Antibody Fv designs against a bacterial cyclic nucleotide-binding domain

The starting design is an antibody Fv modelled on a cyclic nucleotide-binding domain-containing protein from bacteria. All structures and binding changes here are computed predictions, not measurements.

Target: METGALGKVYQDGEIIVRQGEVGNAMYVIQAGKAEVVEEVNGKSVPLAVLGENDFFGEMALFENQVRSATVRALGAVRVLTVDKKTLLRRIQQDPTLAFRMLEHLCRRVRKLDTELGRIKTAQ

Starting design: VH: QVKLVQSGAEVKKPGASVKVSCKASGYSFSFFYIAWVRQAPGQGLEWIGEINLETGYTNYAQKFQGRATMTADTSTSTVYMELSSLRSEDTAVYYCARSNALLPRASVWGQGTTVTVSS VL: DIQMTQSPSSLSASVGDRVTITCQASQDIDYELNWYQQKPGKAPKLLIYYAKWLKSGVPSRFSGSGSGTDYTFTISSLQPEDIATYYCQQFFSLPYTFGGGTKVEIK

Predicted structure:
């Protein structure tokens, strides 16, 4: 096992998290940017651009489900991995962190609902 | 580019209280705390506590529990730290610093506020 | 509370020397340790986070290593601008305690 932080650097266009694949890690961006995209009916639906200190992939820590979206690097991006044990420790130290993460997830769901409606209307 | 700007120096007598402010600018959202760290003259760094700027949730080192009170005003992005029942050993430079909630590290620091406690 | 024992408390070295500073935690902290530099009259500055990762803009002569309870900070080739006091800080459990500091001087 590599010593030190569980970190990786991704180059422009590299996939960090792929929609439809099983995952078990959450990531926090240390430097650079990443794009969140969902593929719906063969169309790319951009959901967000993430920057320093943003996180993604958190759903894998809450349930045994496949990734709901693709996250790819926009230029070089450095991430660190947060495992479930560490996340739970942070939430125990500040329970309002869990509420903030729920708010984050709710925003993403609303964006997906809106974009799904737009795609259906454009038929 | 995030900046933390602290209030000016304070001179206090023993038994008084002091309230130091820390205003965050150049930043709109994310998962961050404001931590408070002090440094007595010629001494090392001492962690006092932290506050979630967005929710107001606080954690204090036990040494300061009951004497330190941190509050946040989210409308102005300002955090306050009040230290009561001051003693001469509370003479120090008080720093605020921004830290990531998931992977804590003090990546941005205020300029420091000197608090002098003397009779 | 997790106690951080930092050594040495001070050192003198020549320009170009390799400098090594250690921190020992009173329990396993699983790489959850940061290194800071503080010059006289200035706020501390983050150099290394999560035991080994350099903050953006930090020169590559600075490095960190270690695991468990034992962590090391190294300056591979000491420069005049590296005169400062260096601190470790654990962030595994509250309160996030600092080491006692290491004052680095040029002889």
């Amino acid at each position: 096992m590599e010593t030190g932080a569980l970190g990786k650097v991704y180059q422009d266009g590299e996939i960090i998290v792929r929609q439809g694949e099983v995952g078990n890690a959450m990531y926090v961006i240390q430097a650079g940017k990443a794009e969140v995209v969902e593929e719906v009916n063969g169309k790319s639906v951009p959901l967000a651009v993430l920057g320093e200190n943003d996180f993604f992939g958190e759903m894998a820590l809450f349930e045994n489900q496949v990734r709901s979206a693709t996250v790819r690097a926009l230029g070089a991006v450095r991430v660190l991995t947060v495992d479930k044990k560490t996340l739970l420790r942070r939430i125990q130290q500040d329970p309002t962190l869990a509420f903030r993460m729920l708010e984050h997830l709710c925003r993403r769901v609303r964006k997906l609902d809106t974009e799904l409606g737009r795609i259906k209307t454009a038929q | 580019q995030v900046k933390l700007v602290q209030s000016g120096a304070e001179v206090k007598k023993p038994g008084a209280s002091v309230k130091v402010s820390c205003k965050a600018s150049g930043y709109s959202f994310s998962f961050f705390y404001i931590a408070w760290v002090r440094q007595a003259p010629g001494q090392g760094l001492e962690w006092i506590g932290e506050i979630n700027l967005e929710t107001g949730y606080t954690n204090y080192a036990q040494k300061f529990q009951g004497r330190a009170t941190m509050t946040a005003d989210t409308s102005t992005s300002t955090v306050y730290m009040e230290l009561s029942s001051l003693r001469s050993e509370d003479t120090a430079v008080y720093y605020c610093a921004r830290s990531n909630a998931l992977l804590p590290r003090a990546s941005v620091w205020g300029q420091g506020t000197t608090v002098t406690v003397s009779s | 509370d997790i106690q951080m024992t930092q050594s040495p408390s001070s050192l003198s070295a020549s320009v170009g020397d390799r400098v090594t500073i250690t921190c020992q935690a009173s329990q396993d902290i699983d790489y959850e340790l940061n290194w800071y530099q503080q010059k006289p009259g200035k706020a501390p500055k983050l150099l290394i986070y999560y035991a080994k990762w350099l903050k953006s803009g930090v020169p590559s002569r600075f490095s960190g290593s270690g695991s468990g309870t034992d962590y090391t900070f190294t300056i591979s080739s000491l420069q005049p601008e590296d005169i400062a006091t260096y601190y470790c800080q654990q962030f595994f459990s509250l309160p996030y305690t600092f080491g006692g500091g290491t004052k680095v001087e040029i002889k």

Binder residues carry H: (heavy chain) or L: (light chain), and target residues have no prefix. Numbering is sequential along each chain, not an antibody scheme.

CDR-H3 sets H:L102 and H:L103 against a hydrophobic patch formed by V28, F55 and L80. H:F31 covers L97, R100 and M101, while H:Y33 and CDR-H2 hydrogen bond to D94 and T96. On the light chain, L:E32 forms salt bridges with R89 and R90, CDR-L3 meets Q93, and CDR-L2 lies near the N-terminus and L80. This design is the first lead.

1. The binder bearing H:S107D/L:K55Q is predicted to engage the target more tightly than the starting design does. Neither position, in CDR-H3 and CDR-L2 respectively, holds a steady target contact before or after. Nearby, L:Y31 gains contact with A5, and L:Y50 rests against G4 and hydrogen bonds to its backbone. The effect may be indirect, and the contacts do not show which edit is responsible. This mutant becomes the current lead.

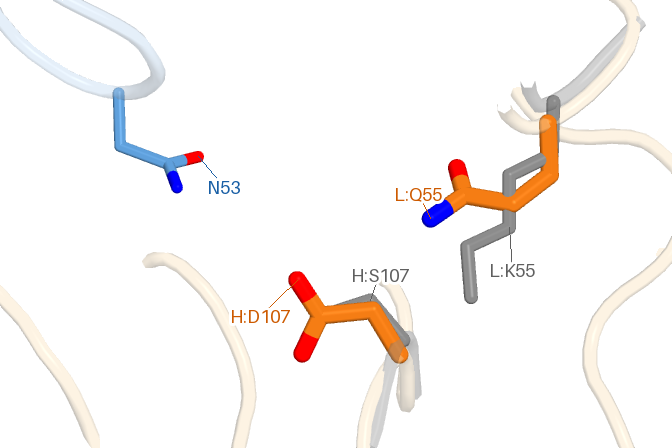
H:S107D/L:K55Q near target N53, with old side chains in gray, new ones in orange and target residues in blue. Throughout, dashed lines are the polar contacts of just the one model drawn; the text counts only contacts that most of the models share.

2. The L:E32S/L:Y50V mutant is modelled to bind far less strongly than the current lead. In CDR-L1, serine is too short and lacks the charge to keep the glutamate's salt bridge with R89. In CDR-L2, the tyrosine covered G4, A5 and L80 and made a hydrogen bond, whereas valine reaches only L6. The pose shifts, and heavy-chain contacts with V82, L97 and R100 are lost. Either edit could account for the drop, and both are discarded.

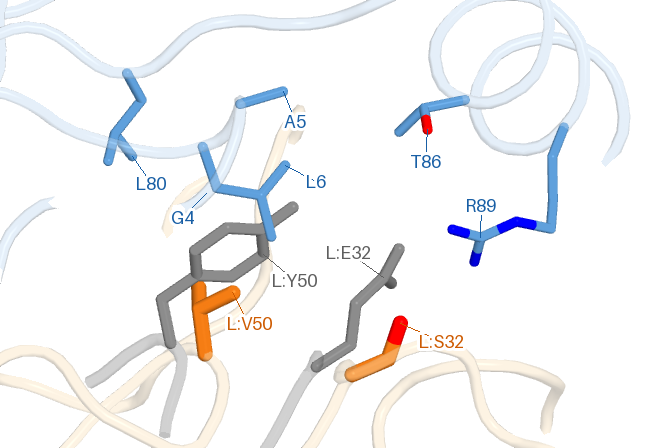
L:E32S/L:Y50V with target G4, A5, L6, L80 and R89.

3. H:L102F/L:Y96R is likely about neutral for binding relative to the current lead. The leucine in CDR-H3 touched F55, and the larger phenylalanine also reaches M26, V28, L87, L97 and M101. In CDR-L3, arginine keeps the tyrosine's hydrogen bond to Q93 but brings a positive charge close to R90. L:Y50 loses its hold on G4, and L:Y49 its hydrogen bond to R78. Gains and losses may cancel, and the lead is unchanged.

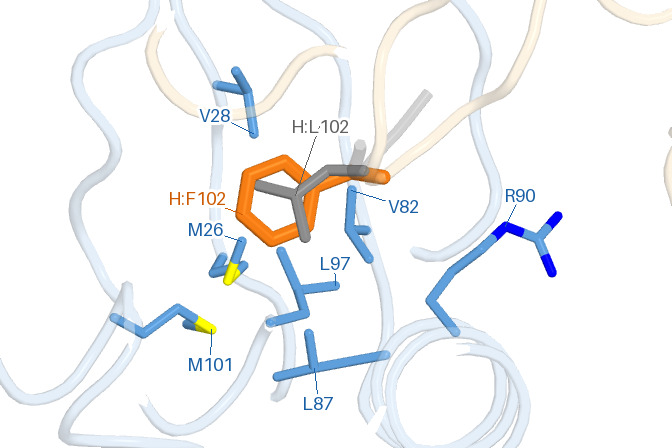
H:L102F among target M26, V28, L87, L97 and M101.

4. With H:N52L, the binder is expected to engage the target less tightly than the current lead does. The CDR-H2 asparagine hydrogen bonds to D94, which a leucine side chain cannot do, and the replacement only grazes D94 and T96. The hydrogen bond from H:N59 to the Q93 backbone also goes. In this pose, a polar partner for D94 seems to help. The edit is dropped.

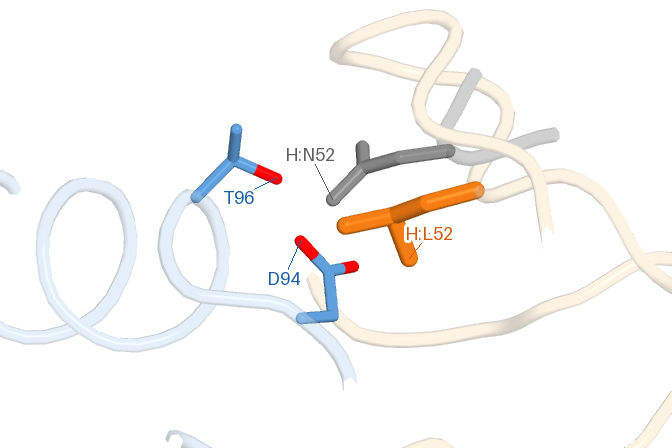
H:N52L beside target D94 and T96.

5. The H:A101G/L:Y49T mutant is predicted to bind less strongly than the current lead. Alanine and glycine at this CDR-H3 position both make only marginal contact with R90 and L97. The framework tyrosine lay across Q30 and L80 and hydrogen bonded to R78, and the shorter threonine gives up nearly all of that. H:R105 also loses its bond to Q30, although L:Q55 gains one. The missing ring is a plausible cause, but glycine could also loosen the loop. Neither edit is kept.

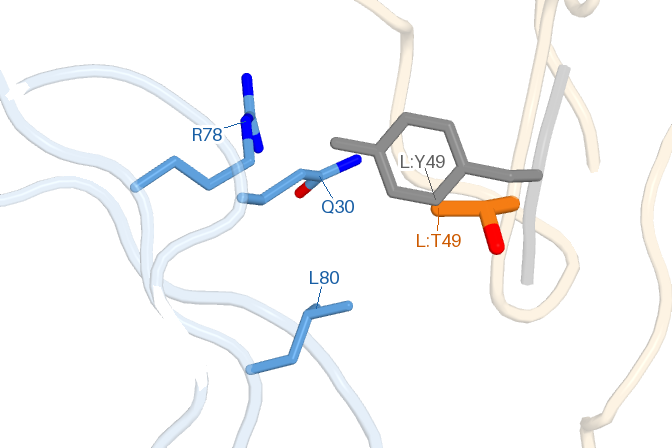
L:Y49T with target Q30, R78 and L80.

6. Relative to the current lead, H:L102F/H:R105A is likely beneficial for binding. Phenylalanine settles among M26, V28, V82, L87, L97 and M101, a nonpolar pocket well suited to an aromatic ring. Further along CDR-H3, alanine trades the arginine's hydrogen bond to Q30 for contact with L6. The pose shifts: H:S28 now bonds to E52 and N53, H:F29 meets V28, and H:F31 leaves F55 and M101. Since phenylalanine brought no net gain in mutant 3, the benefit may depend on its pairing with the small alanine. This mutant becomes the current lead.

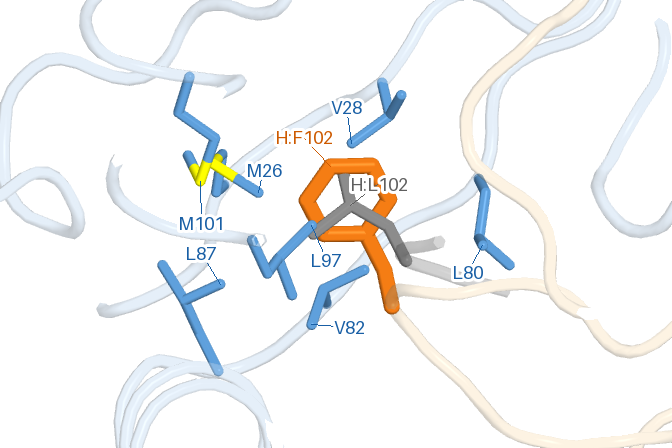
H:L102F among target M26, V28, V82, L87, L97 and M101.

7. The binder bearing H:F102P/H:D107Q is computed to engage the target less tightly than the current lead does. Proline keeps only V82 of the ring's pocket contacts, and it constrains the CDR-H3 backbone. The aspartate, which touches G4 and L6 in the lead's pose, gives way to a glutamine touching only L6. H:F29 also loses V28 and Q30. The emptied pocket is the likeliest cause, though the edits are not separated. Both are discarded.

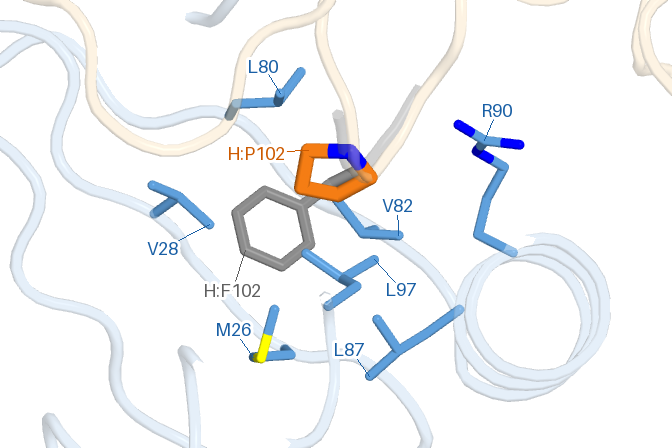
H:F102P with target M26, V28, V82, L87 and L97.

8. The H:F29K/H:F31G mutant is predicted to bind about as strongly as the current lead. H:F29 lay against V28, I29, Q30 and N53, and H:F31 against N53, L97 and R100. Neither replacement holds a steady contact, and neighbouring CDR-H1 hydrogen bonds to E52 and N53 disappear. The contacts do not explain why so much can go at so little cost. The lead stays.

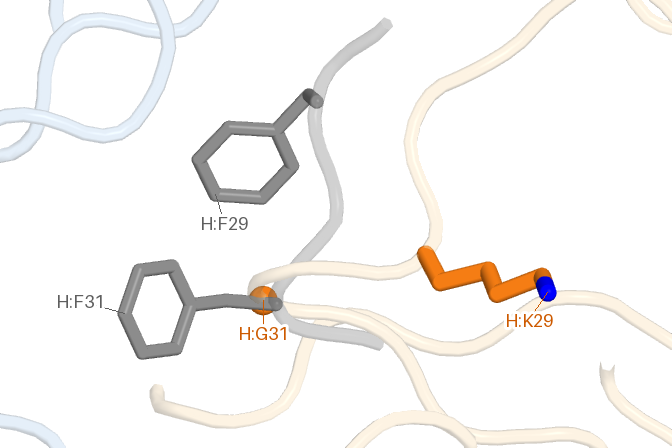
H:F29K/H:F31G, with the old binder laid onto the new pose and no target residue close enough to draw.

9. H:N52L/H:Y57L is likely neutral for binding, compared with the current lead. H:L52 gives up the hydrogen bond to D94 and leans on R100. H:L57 only brushes D94 and T96, where the tyrosine covered D94, P95 and T96. New contacts from H:S30 to R100, H:F31 to M101 and L:D30 to K85 may compensate. Set beside mutant 4, this suggests that the value of the asparagine depends on its surroundings. The edits are not kept.

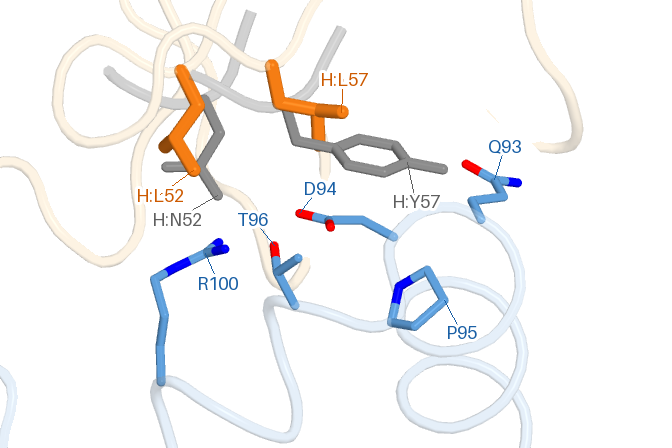
H:N52L/H:Y57L with target D94, P95, T96 and R100.

10. Carrying H:A105R/L:F92L, the binder is expected to engage the target less tightly than the current lead does. The restored arginine regains Q30 in place of the alanine's contact with L6. The pose shifts, returning H:F31 to F55 and M101 and undoing the H:S28 and H:F29 contacts gained in mutant 6. In CDR-L3, leucine preserves both the contact with R89 and the backbone bond to Q93, so the arginine is the likelier cause. The lead is unchanged.

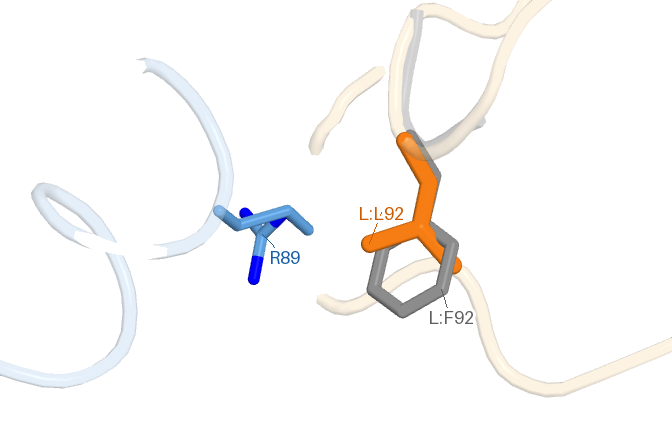
L:F92L beside target R89, with the old binder laid onto the new pose.

11. The H:T55S mutant is modelled to bind about as strongly as the current lead. Serine retains the hydroxyl that bonds to T96 from CDR-H2. It lacks threonine's methyl group and loses contact with R100, while H:E54 gains a salt bridge to that residue. The methyl appears dispensable, but the lead keeps its threonine.

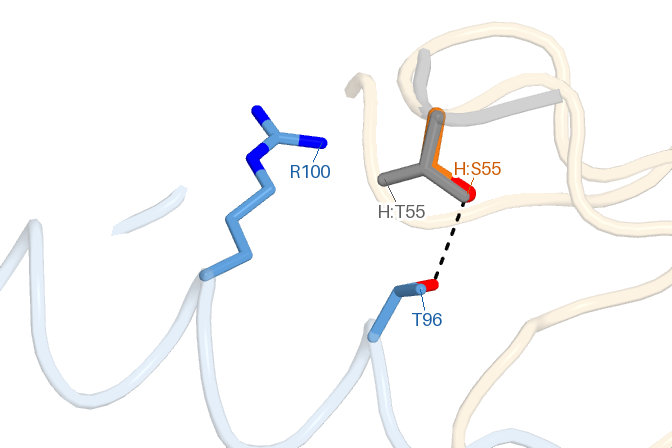
H:T55S with target T96 and R100.

12. Against the current lead, L:S56L/L:Y96S is likely neutral for binding. In CDR-L2, leucine rests on R78, which serine scarcely reached. In CDR-L3, serine loses the tyrosine's hydrogen bonds to R90 and Q93 and makes no steady contact. Either the changes offset each other or neither matters much. Neither is carried forward.

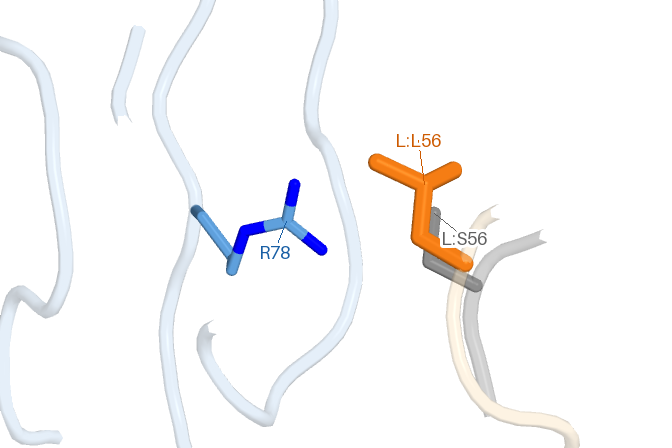
L:S56L beside target R78.

13. The binder bearing L:Y96R is predicted to engage the target more tightly than the current lead does. Arginine keeps the hydrogen bond to Q93 but replaces the bond to R90 with a nearby like charge, normally a liability. R90 changes partners, leaving H:Y33 and H:E50 for a salt bridge with L:E32 and a hydrogen bond to the H:F102 backbone. That rearrangement may explain the gain. The edit acts alone here, but mutant 3 cautions that its benefit may need this background. This mutant becomes the current lead.

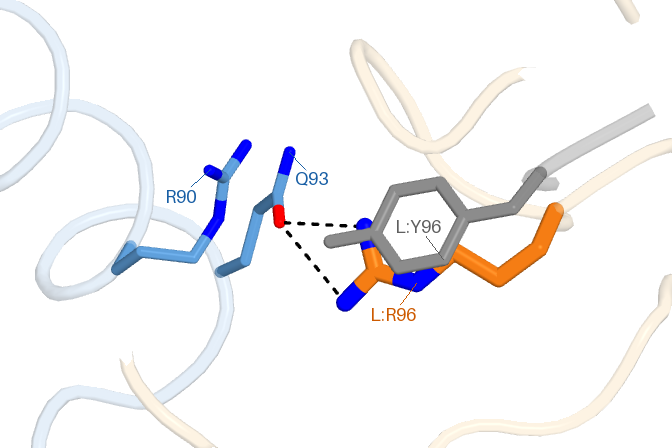
L:Y96R with target R90 and Q93.

14. The L:F92L/L:L94F mutant is computed to bind about as strongly as the current lead. L:L92 keeps the contact with R89 and the backbone bond to Q93, and L:F94 lies against Q93 as leucine did. These CDR-L3 positions seem to accept either hydrophobic side chain, which also supports blaming the arginine in mutant 10. The lead stays.

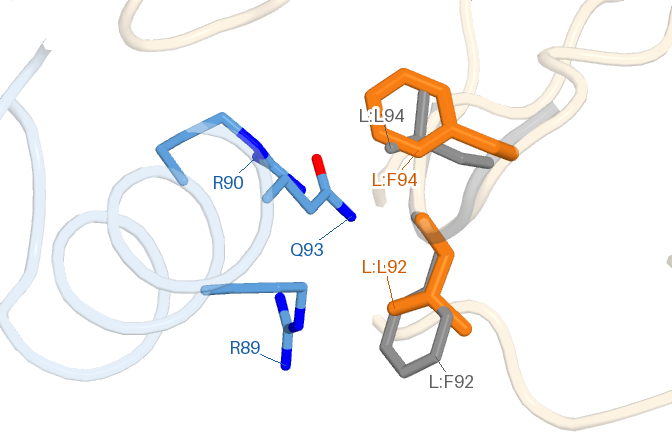
L:F92L/L:L94F with target R89, R90 and Q93.

The best design overall is mutant 13, which carries H:L102F/H:R105A/H:S107D/L:K55Q/L:Y96R. It has a confidently modelled interface and is predicted to bind far more strongly than the starting design.

Final design: VH: QVKLVQSGAEVKKPGASVKVSCKASGYSFSFFYIAWVRQAPGQGLEWIGEINLETGYTNYAQKFQGRATMTADTSTSTVYMELSSLRSEDTAVYYCARSNAFLPAADVWGQGTTVTVSS VL: DIQMTQSPSSLSASVGDRVTITCQASQDIDYELNWYQQKPGKAPKLLIYYAKWLQSGVPSRFSGSGSGTDYTFTISSLQPEDIATYYCQQFFSLPRTFGGGTKVEIK

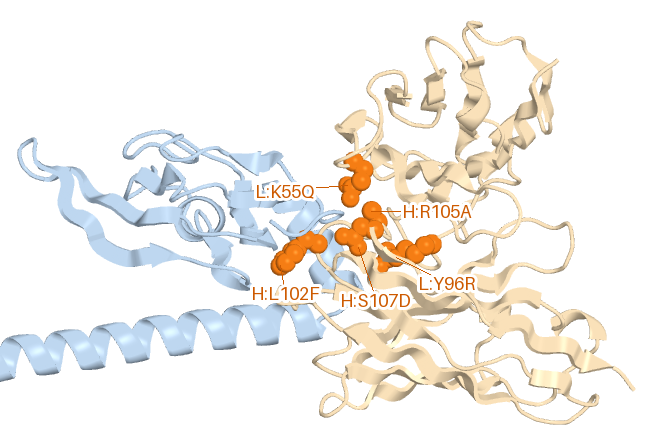
The final complex, with the target in pale blue, the binder in pale orange and side chains that differ from the start as orange spheres.

For this target, the predictions favor a large hydrophobic side chain at H:102, filling the pocket of M26, V28, V82, L87, L97 and M101, together with a small residue at H:105 beside L6. They favor an acid at L:32 facing R89 and R90 and, in that setting, arginine at L:96 bonding to Q93. The H:D107/L:Q55 pair is also favored, and both residues end up against G4.

Along the polar edge, the preferred design keeps asparagine at H:52 for D94 and a hydroxyl at H:55 for T96. Leucine or phenylalanine appears to serve at L:92 and L:94, and the CDR-H1 rings matter less than their contacts suggest. The changes to avoid, each seen only in a paired edit, are proline at H:102, a return to arginine at H:105, glycine at H:101, loss of the L:32 acid, and small replacements for L:Y49 or L:Y50.